# Side-chain replacements in an antibody Fv against 2'-5' RNA ligase

The binder covered a surface of 2'-5' RNA ligase made of strands and loops, where histidines and hydrophobic side chains lay among prolines, glycines and arginines. All structures and outcomes described here were predicted by computation, and none was checked by experiment.

Target sequence: MHSLELLLDPASDEAVRDEWRVLSAAGLPSQGDHAGTSNAPHVTLVARPGLDPAADPRLLPLSAALPLPAELGGLLLFGAPPRGLVLVRPVVVTGELLDLHARVHESLGGAGDVPHTVPGRWTPHVTLASRLTPEQVARAVDALADADIPSTRPVVLSQLRRWDPSTGAIIALGPVTADEGDGAGRRPRRSGERTRDGLE

Starting Fv: VH: QVQLKESGPGLVAPSQSLSITCTVSGFSLDFYSNNWIRQPPGKGLEWLGMILYDGQTYYNSALKSRLSITKDNSKSQVFLKMNSLQTDDTARYYCARTWEHDGYLIAPDYWGQGTLVTVSA VL: DIQMTQTTSSLSASLGDRVTISCRASHDISNYLNWYQQKPDGTLKLLIYYASILMSGVPSRFSGSGSGTDYSLTISNLEQEDVATYFCQQLYGDYGTFGGGTKLEIK

Backbone model:
């Protein structure tokens, strides 16, 4: 599935990765168990069977809304037995977040969206673990509490990216950092370059 | 360009095993999952099972004891094996791409053309 | 165990007609309902998912509606290429159950 995703700033990213490590250390499923440099805490804005790269120029200006302060809420479950439960933290829904989401969808046009990513039906979230049994969910709640993981946390949504699972490519959609932005002819951040994309 | 193509034996004798290969292109089995569905002649569609991107499998409970789904990501191939065939296993067998998102299974969006398997003495 | 029923197994209509195909679930499936087109050569294509969301490249004359247990596929301005069998499928609580199909013919 092709996706458009918001990444967290480095401090928020590390905080979510700490939650992933707590789950792994408890012998539970964890998003941190996935290898590769493309595996990062993120919020999905769009998920579709395909995304046309020709839309990228229309999406790039929307990254001007970033960085965006936000908050992760308490634990939430998606999914159901028998495929398993998904443990997530919702992003507290604000007008600014909903506006960014709506503008991304307007700029894309088209259809084929995963239902819970559609405007008006969106539940923004960051995934902690997938394919848990109900018993494993109970253990996950205990493990996070025992590790003094806060029930809510301020975060910063910092970057927009596109994920292309046909090639494993990550396309950075900004904002451009001060390091790499100087006048006309600026190039994208290094985060989208070969040395750090998800093709490993 | 997403494509799936099933390749099977055509004719199989009763009590023997069926092996079908689905060869995919235009997407990676590292990131997408695969369904097997069959259609007996003149009848509707029956879900057989699936293999997720990470190798987890699920099977139709009525058929589970006879089914095995495996894959080889490096060859872009998914395999269906069905044991103890009977004449009512005669069907067109399809593979179809799927994906899960947040624990929800996404509708199979691309299908192969299917391969006919006839079980006959 | 969710059962899917398409009570009309066969339907005949004229070019340009508006055609409605019905699908009923034994339980509330909360719009987790898909529609597929199977052409006479056996080729299958997903048309609509989540009851009403069109797949990319599907003509706008196709639409889906319904909620709860009762769902419909509508084809406005029927064309020759729409000759096919149409299947509904639920993906609410398991790995999917298909309806029996509705064969559409041009008279």
């Amino acid at each position: 599935m092709h996706s458009l995703e918001l990444l967290l700033d480095p401090a928020s990213d590390e905080a979510v990765r700490d939650e992933w490590r707590v789950l792994s250390a408890a012998g539970l499923p964890s998003q941190g168990d996935h290898a590769g440099t493309s595996n990062a805490p993120h919020v999905t804005l769009v998920a579709r069977p395909g995304l046309d790269p020709a839309a990228d120029p229309r999406l790039l200006p929307l990254s001007a809304a970033l960085p965006l302060p936000a908050e992760l809420g308490g634990l939430l479950l998606f999914g159901a037995p028998p495929r398993g439960l998904v443990l997530v933290r919702p992003v507290v829904v604000t007008g600014e977040l909903l506006d960014l989401h709506a503008r991304v969808h307007e700029s894309l046009g088209g259809a084929g969206d995963v239902p819970h990513t559609v405007p008006g039906r969106w539940t923004p979230h960051v995934t902690l673990a997938s394919r848990l049994t109900p018993e494993q969910v109970a253990r996950a709640v205990d493990a996070l509490a025992d590790a003094d993981i806060p029930s809510t946390r301020p975060v910063v949504l910092s970057q927009l990216r596109r994920w292309d699972p046909s090639t494993g490519a990550i396309i950075a959609l900004g904002p451009v950092t001060a390091d790499e932005g100087d006048g006309a002819g600026r190039r994208p951040r290094r985060s989208g370059e070969r040395t750090r994309d998800g093709l490993e | 360009q997403v494509q799936l193509k099933e390749s099977g034996p055509g004719l199989v004798a009763p009590s023997q095993s069926l092996s079908i290969t689905c060869t995919v292109s235009g997407f990676s089995l590292d990131f997408y999952s695969n369904n097997w569905i069959r259609q007996p002649p003149g009848k509707g569609l029956e879900w057989l099972g699936m293999i997720l991107y990470d190798g987890q499998t699920y099977y139709n409970s009525a058929l589970k004891s006879r089914l095995s789904i495996t894959k080889d990501n490096s060859k872009s191939q998914v395999f269906l094996k069905m044991n103890s065939l009977q004449t009512d296993d005669t069907a067109r067998y399809y593979c179809a791409r799927t994906w899960e998102h947040d624990g929800y299974l996404i509708a199979p969006d691309y299908w192969g053309q299917g391969t006919l398997v006839t079980v006959s003495a | 165990d969710i059962q899917m029923t398409q009570t009309t197994s066969s339907l005949s209509a004229s070019l340009g007609d508006r055609v409605t195909i019905s699908c009923r679930a034994s339980h509330d499936i909360s719009n987790y309902l898909n529609w597929y087109q199977q052409k006479p050569d056996g080729t299958l294509k997903l048309l609509i998912y989540y009851a009403s969301i069109l797949m990319s490249g599907v003509p706008s004359r196709f639409s889906g509606s319904g909620s709860g247990t009762d769902y419909s596929l509508t084809i406005s301005n029927l064309e020759q290429e729409d000759v096919a069998t149409y299947f509904c499928q639920q993906l609410y609580g398991d790995y999917g159950t298909f309806g029996g199909g509705t064969k559409l013919e041009i008279k």

The prefixes H: and L: mark the binder's heavy and light chains, and residues without a prefix belong to the target. Numbering runs sequentially along each chain and follows no antibody scheme. Each trial was made on, and compared with, the incumbent, meaning the best design so far.

## Trial 1: H:D102E

In CDR-H3, H:D102 lay against F78 and hydrogen-bonded to H116 and H125. Lengthening it to glutamate was predicted to strengthen binding, and the replacement was carried forward. H:E102 kept the bonds to the histidines, added a bond to T127 and exchanged F78 for V86, while H:Y104 gained contact with G79 and V86. The extra methylene probably let the side chain reach further across the target's strands.

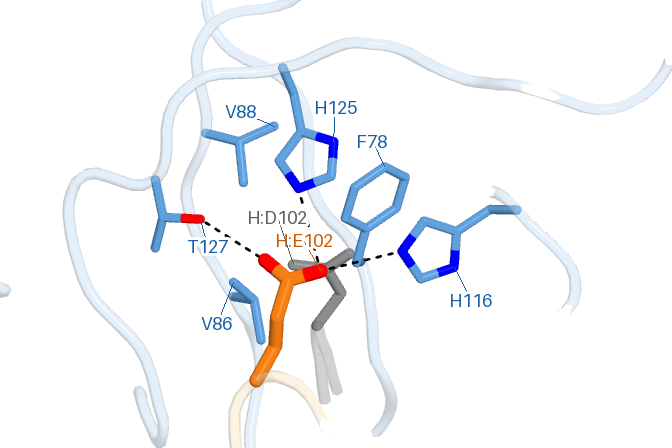
H:D102E, with the old side chain gray, the new one orange, and target residues including V86, H116, H125 and T127 blue. Throughout, dashed lines are the polar contacts of just the one model drawn; a bond that most other predictions lack is treated as absent in the text.

## Trial 2: H:Y53D/H:E100F

H:Y53 in CDR-H2 touched H34, and H:E100 in CDR-H3 formed a salt bridge with R131. With aspartate and phenylalanine in their places, predicted binding was much weaker. H:D53 took up a bridge to R131 and H:F100 met R83 and L199, but H:E102 lost its bond to T127. Relocating the charge may have unsettled CDR-H3, although neither replacement was tried alone.

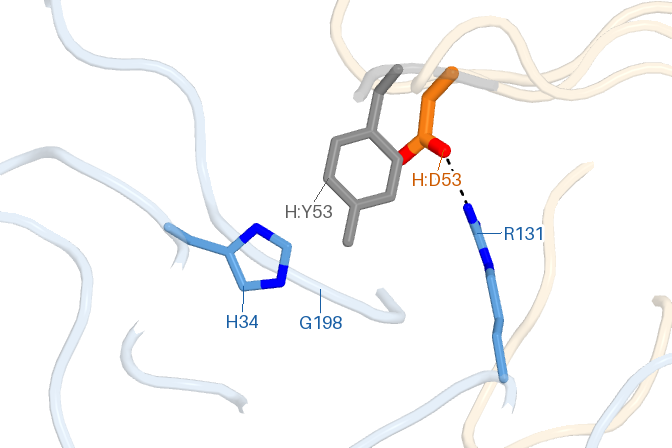
H:Y53D beside target residues H34, R131 and G198.

## Trial 3: H:Y32F

H:Y32 in CDR-H1 rested on P165. Removing its hydroxyl was predicted to weaken binding, so the incumbent stayed. The phenylalanine still met P165, while H:Y104 lost a hydrogen bond to H116 and H:L105 left V114. Contacts at the replaced position did not explain the result.

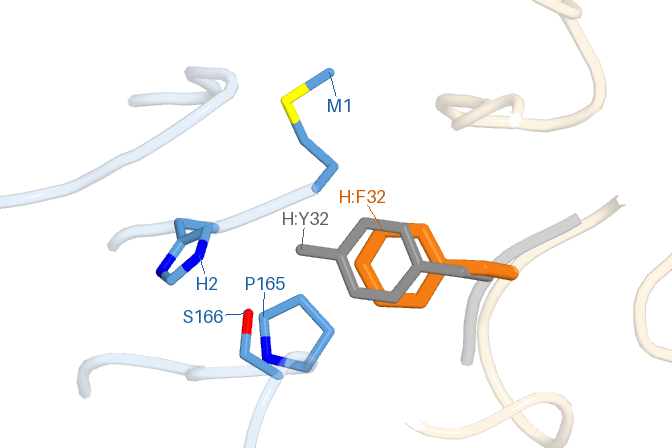
H:Y32F with target residues M1, H2, P165 and S166.

## Trial 4: H:Y53F/H:E102I

This pair removed the hydroxyl from H:Y53, next to H34, and put isoleucine at H:E102, which touched V86 and bonded to H116, H125 and T127. Predicted binding was about the same, and neither replacement was kept. H:F53 added contacts with R196, G198 and L199. H:I102 nestled against F78, V86 and H116, and its backbone bonded to that of E200. Nonpolar contact at either position may have offset the lost hydrogen bonds.

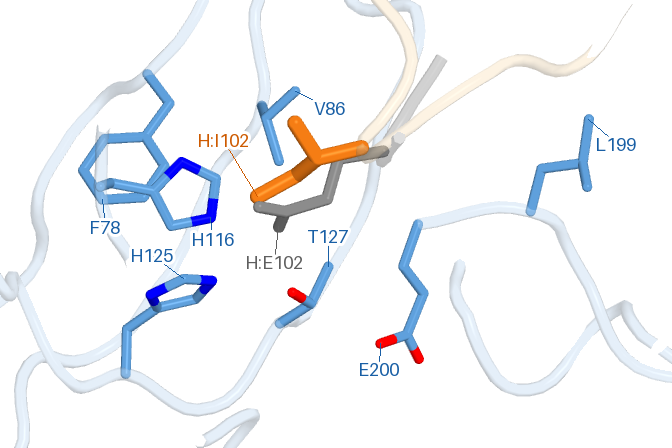
H:E102I among target residues including F78, V86, H116, H125 and E200.

## Trial 5: H:Q56K/L:Y32H

H:Q56 in CDR-H2 hydrogen-bonded to R131, and L:Y32 in CDR-L1 grazed G79. The variant with lysine and histidine was expected to be a weaker binder and was set aside. H:K56 hardly reached R131, and L:H32 had no lasting contact with the target. Trading a hydrogen bond for a positive charge beside arginine was a plausible cause, though the replacements were not separated.

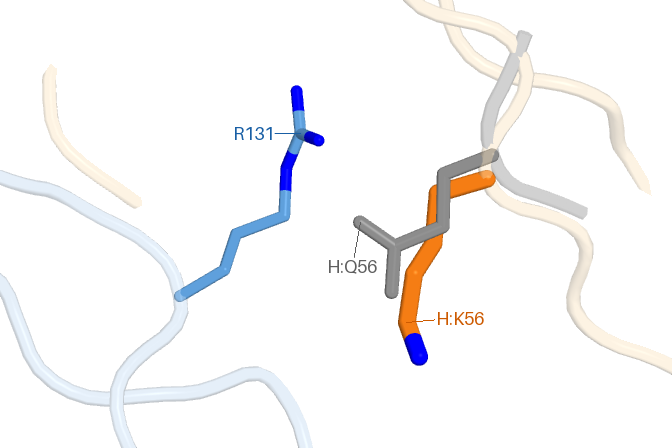
H:Q56K and target residue R131.

## Trial 6: L:Y32L/L:I53V

Leucine replaced L:Y32, at the fringe of G79, and valine replaced L:I53, which sat on G112 and P115 from CDR-L2. Predicted binding was stronger, and this variant became the incumbent. L:L32 only brushed A80, and L:V53 kept the isoleucine's partners. Elsewhere, L:Y49 gained a hydrogen bond to the V114 backbone and H:Y104 reached G84. The smaller side chains may together have let their neighbors settle closer to the target.

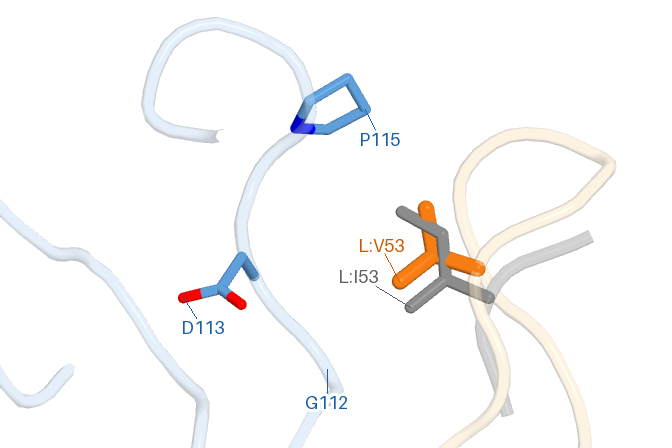
L:I53V with target residues G112, D113 and P115.

## Trial 7: H:E102H/L:V53H

Histidines replaced H:E102, which now touched V86 and bonded to H125, and L:V53, which lay on G112 and P115. The pair was predicted to weaken binding greatly. H:H102 still bonded to H125 but lost V86, L:H53 lost P115, and the Fv shifted on the target. Either ring may have fitted poorly in the previous arrangement.

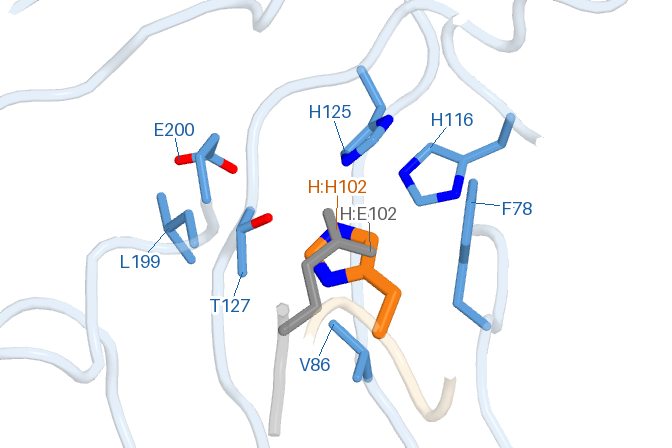
H:E102H among target residues including F78, V86, H116 and H125.

## Trial 8: H:Y32M/L:Y49M

Methionine went in at H:Y32, on P165, and at the framework residue L:Y49, which touched P49 and hydrogen-bonded to the backbone of G112, D113 and V114. The result was expected to be a much weaker binder. Each methionine kept its proline contact, but the backbone bonds vanished and the Fv moved. Losing the L:Y49 hydroxyl probably removed an anchor, though the heavy-chain replacement could also have contributed.

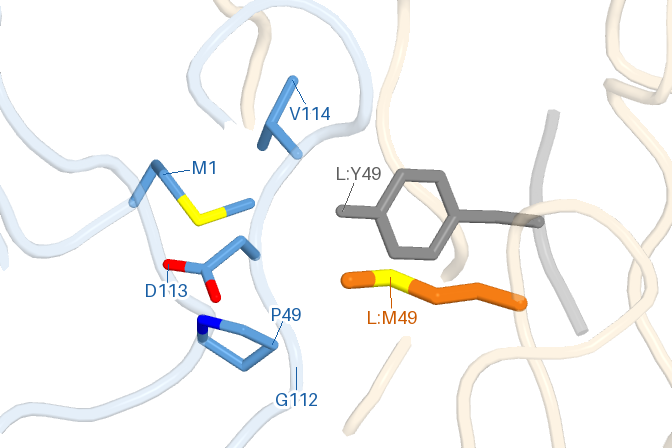
L:Y49M with target residues M1, P49, G112, D113 and V114.

## Trial 9: L:Y92F

In CDR-L3, L:Y92 leaned on A80 and hydrogen-bonded to the P81 backbone. With phenylalanine there, predicted binding was weaker. The new ring only skimmed P81 and P82, and H:Y104 lost G84 and V86. The hydroxyl likely helped hold this target loop against the binder.

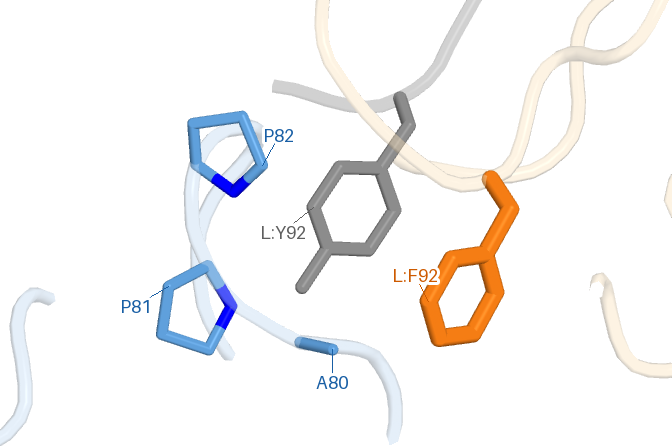
L:Y92F beside target residues A80, P81 and P82.

## Trial 10: H:Y104L/L:S52E

H:Y104 in CDR-H3 contacted G79, G84 and V86, whereas L:S52 in CDR-L2 had no consistent partner. Changing them to leucine and glutamate left predicted binding essentially unchanged, and the incumbent was retained. H:L104 kept G79 and V86, and L:E52 formed a salt bridge with R121. Leucine may have supplied enough hydrophobic surface, or the new bridge may have masked a loss.

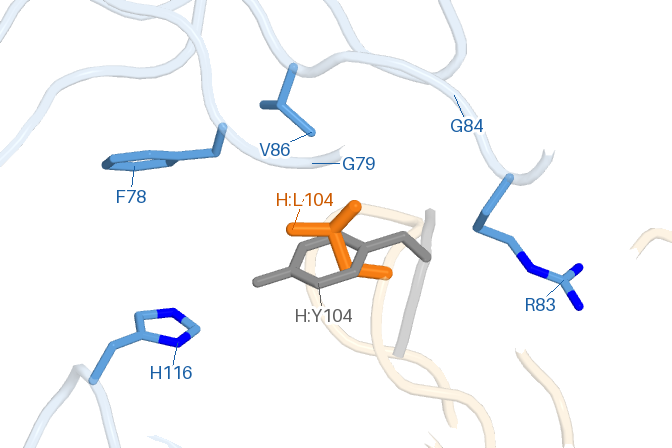
H:Y104L among target residues including F78, G79, G84 and V86.

## Trial 11: H:Y32F

Phenylalanine again replaced H:Y32, still on P165, this time in the incumbent carrying L:Y32L/L:I53V. It was predicted to weaken binding greatly. The ring stayed on P165, but H:Y104 lost G84 and V86, and H:L105 lost V114. The hydroxyl may have helped position CDR-H3 indirectly, although the local contacts again offered no explanation.

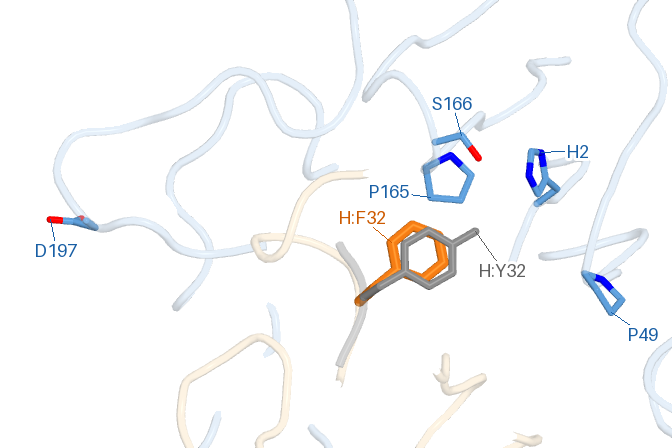
H:Y32F with target residues H2, P49, P165, S166 and D197.

## Trial 12: H:E100S

Serine replaced H:E100, a salt-bridge partner of R131. The variant was expected to bind about as well as the incumbent and was not adopted. H:S100 lost the bridge and made only glancing contact with M1 and G198. The bridge seemed dispensable, perhaps because H:D54 and H:Q56 also engaged R131.

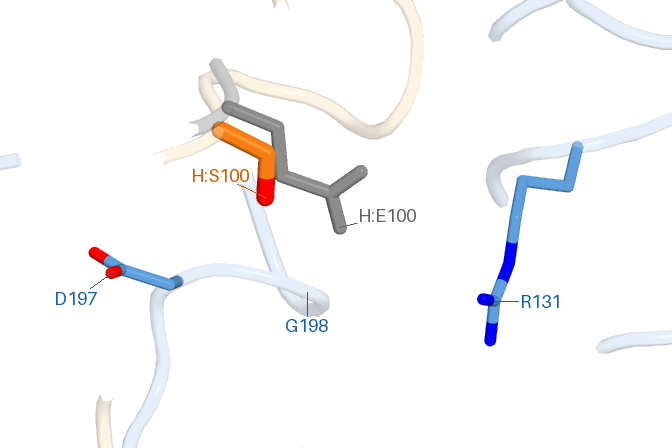
H:E100S with target residues R131, D197 and G198.

## Trial 13: H:E102D

H:E102, in contact with V86 and bonded to H125, was returned to the starting aspartate. Predicted binding became weaker, and glutamate stayed. H:D102 touched F78 and bonded to H116 and H125 but fell short of V86, which H:Y104 also lost. In agreement with trial 1, reach appeared to matter more than charge alone.

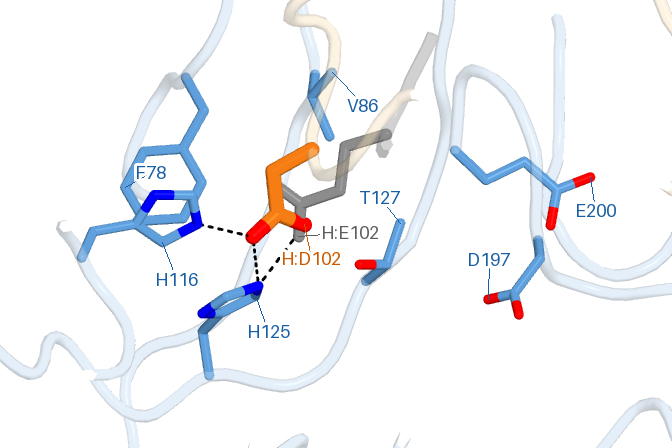
H:E102D among target residues including F78, V86, H116 and H125.

## Trial 14: L:D94Q

L:D94 in CDR-L3 formed a salt bridge with R83. Glutamine made no appreciable difference to predicted binding and was not kept. L:Q94 only grazed R83 and R131. The bridge may have been worth little, as is common for ion pairs exposed to water.

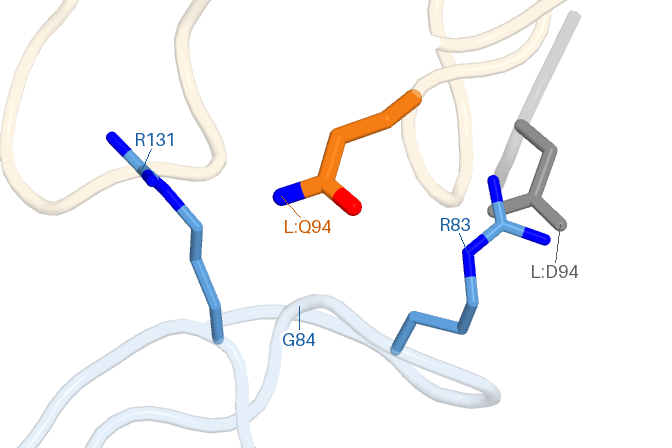
L:D94Q with target residues R83, G84 and R131.

## Final design: H:D102E/L:Y32L/L:I53V

The incumbent from trial 6 was the best design overall. It was expected to be a much stronger binder than the starting Fv, and its interface was predicted with confidence.

Final Fv: VH: QVQLKESGPGLVAPSQSLSITCTVSGFSLDFYSNNWIRQPPGKGLEWLGMILYDGQTYYNSALKSRLSITKDNSKSQVFLKMNSLQTDDTARYYCARTWEHEGYLIAPDYWGQGTLVTVSA VL: DIQMTQTTSSLSASLGDRVTISCRASHDISNLLNWYQQKPDGTLKLLIYYASVLMSGVPSRFSGSGSGTDYSLTISNLEQEDVATYFCQQLYGDYGTFGGGTKLEIK

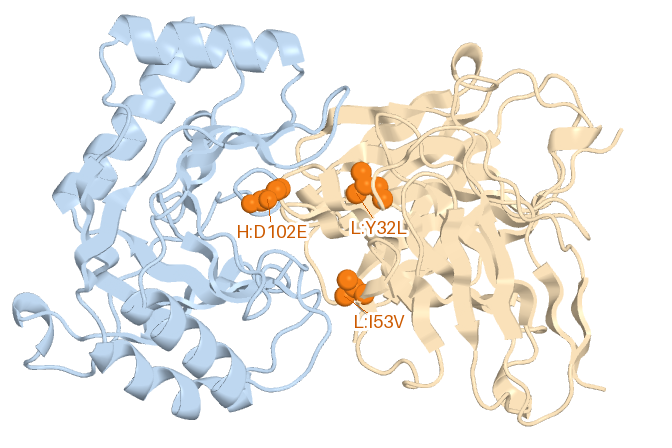
The whole final complex, with the target pale blue, the binder pale orange and the side chains that differ from the start as orange spheres.

## What the predictions favored

At H:102, the predictions favored a side chain that reached V86. Glutamate did so while hydrogen-bonding to H125, and isoleucine was tolerated alongside H:Y53F. Aspartate missed V86 and was disfavored, as was histidine in a paired replacement.

Tyrosine was preferred to phenylalanine at L:92, where it bonded to the target's backbone, and at H:32, for less evident reasons. It also appeared worth keeping at L:49, against the backbone of G112 to V114, though that position was changed only in a pair. Smaller aliphatic residues at L:32 and L:53 were favored together. H:104 supplied hydrophobic contact with G79 and V86, either as tyrosine or, alongside L:S52E, as leucine. H:F31 on W163 and P165, and H:W99 on M1 and P49, also carried the interface but were never varied.

Around R131, the best design kept an acid at H:54 and a neutral hydrogen-bonding residue at H:56, and the pairs containing H:Q56K or H:E100F were disfavored. The salt bridges from H:E100 and L:D94 could each be lost with little predicted effect. The predictions argued most directly against shortening H:E102 to aspartate and removing the hydroxyl of H:Y32 or L:Y92.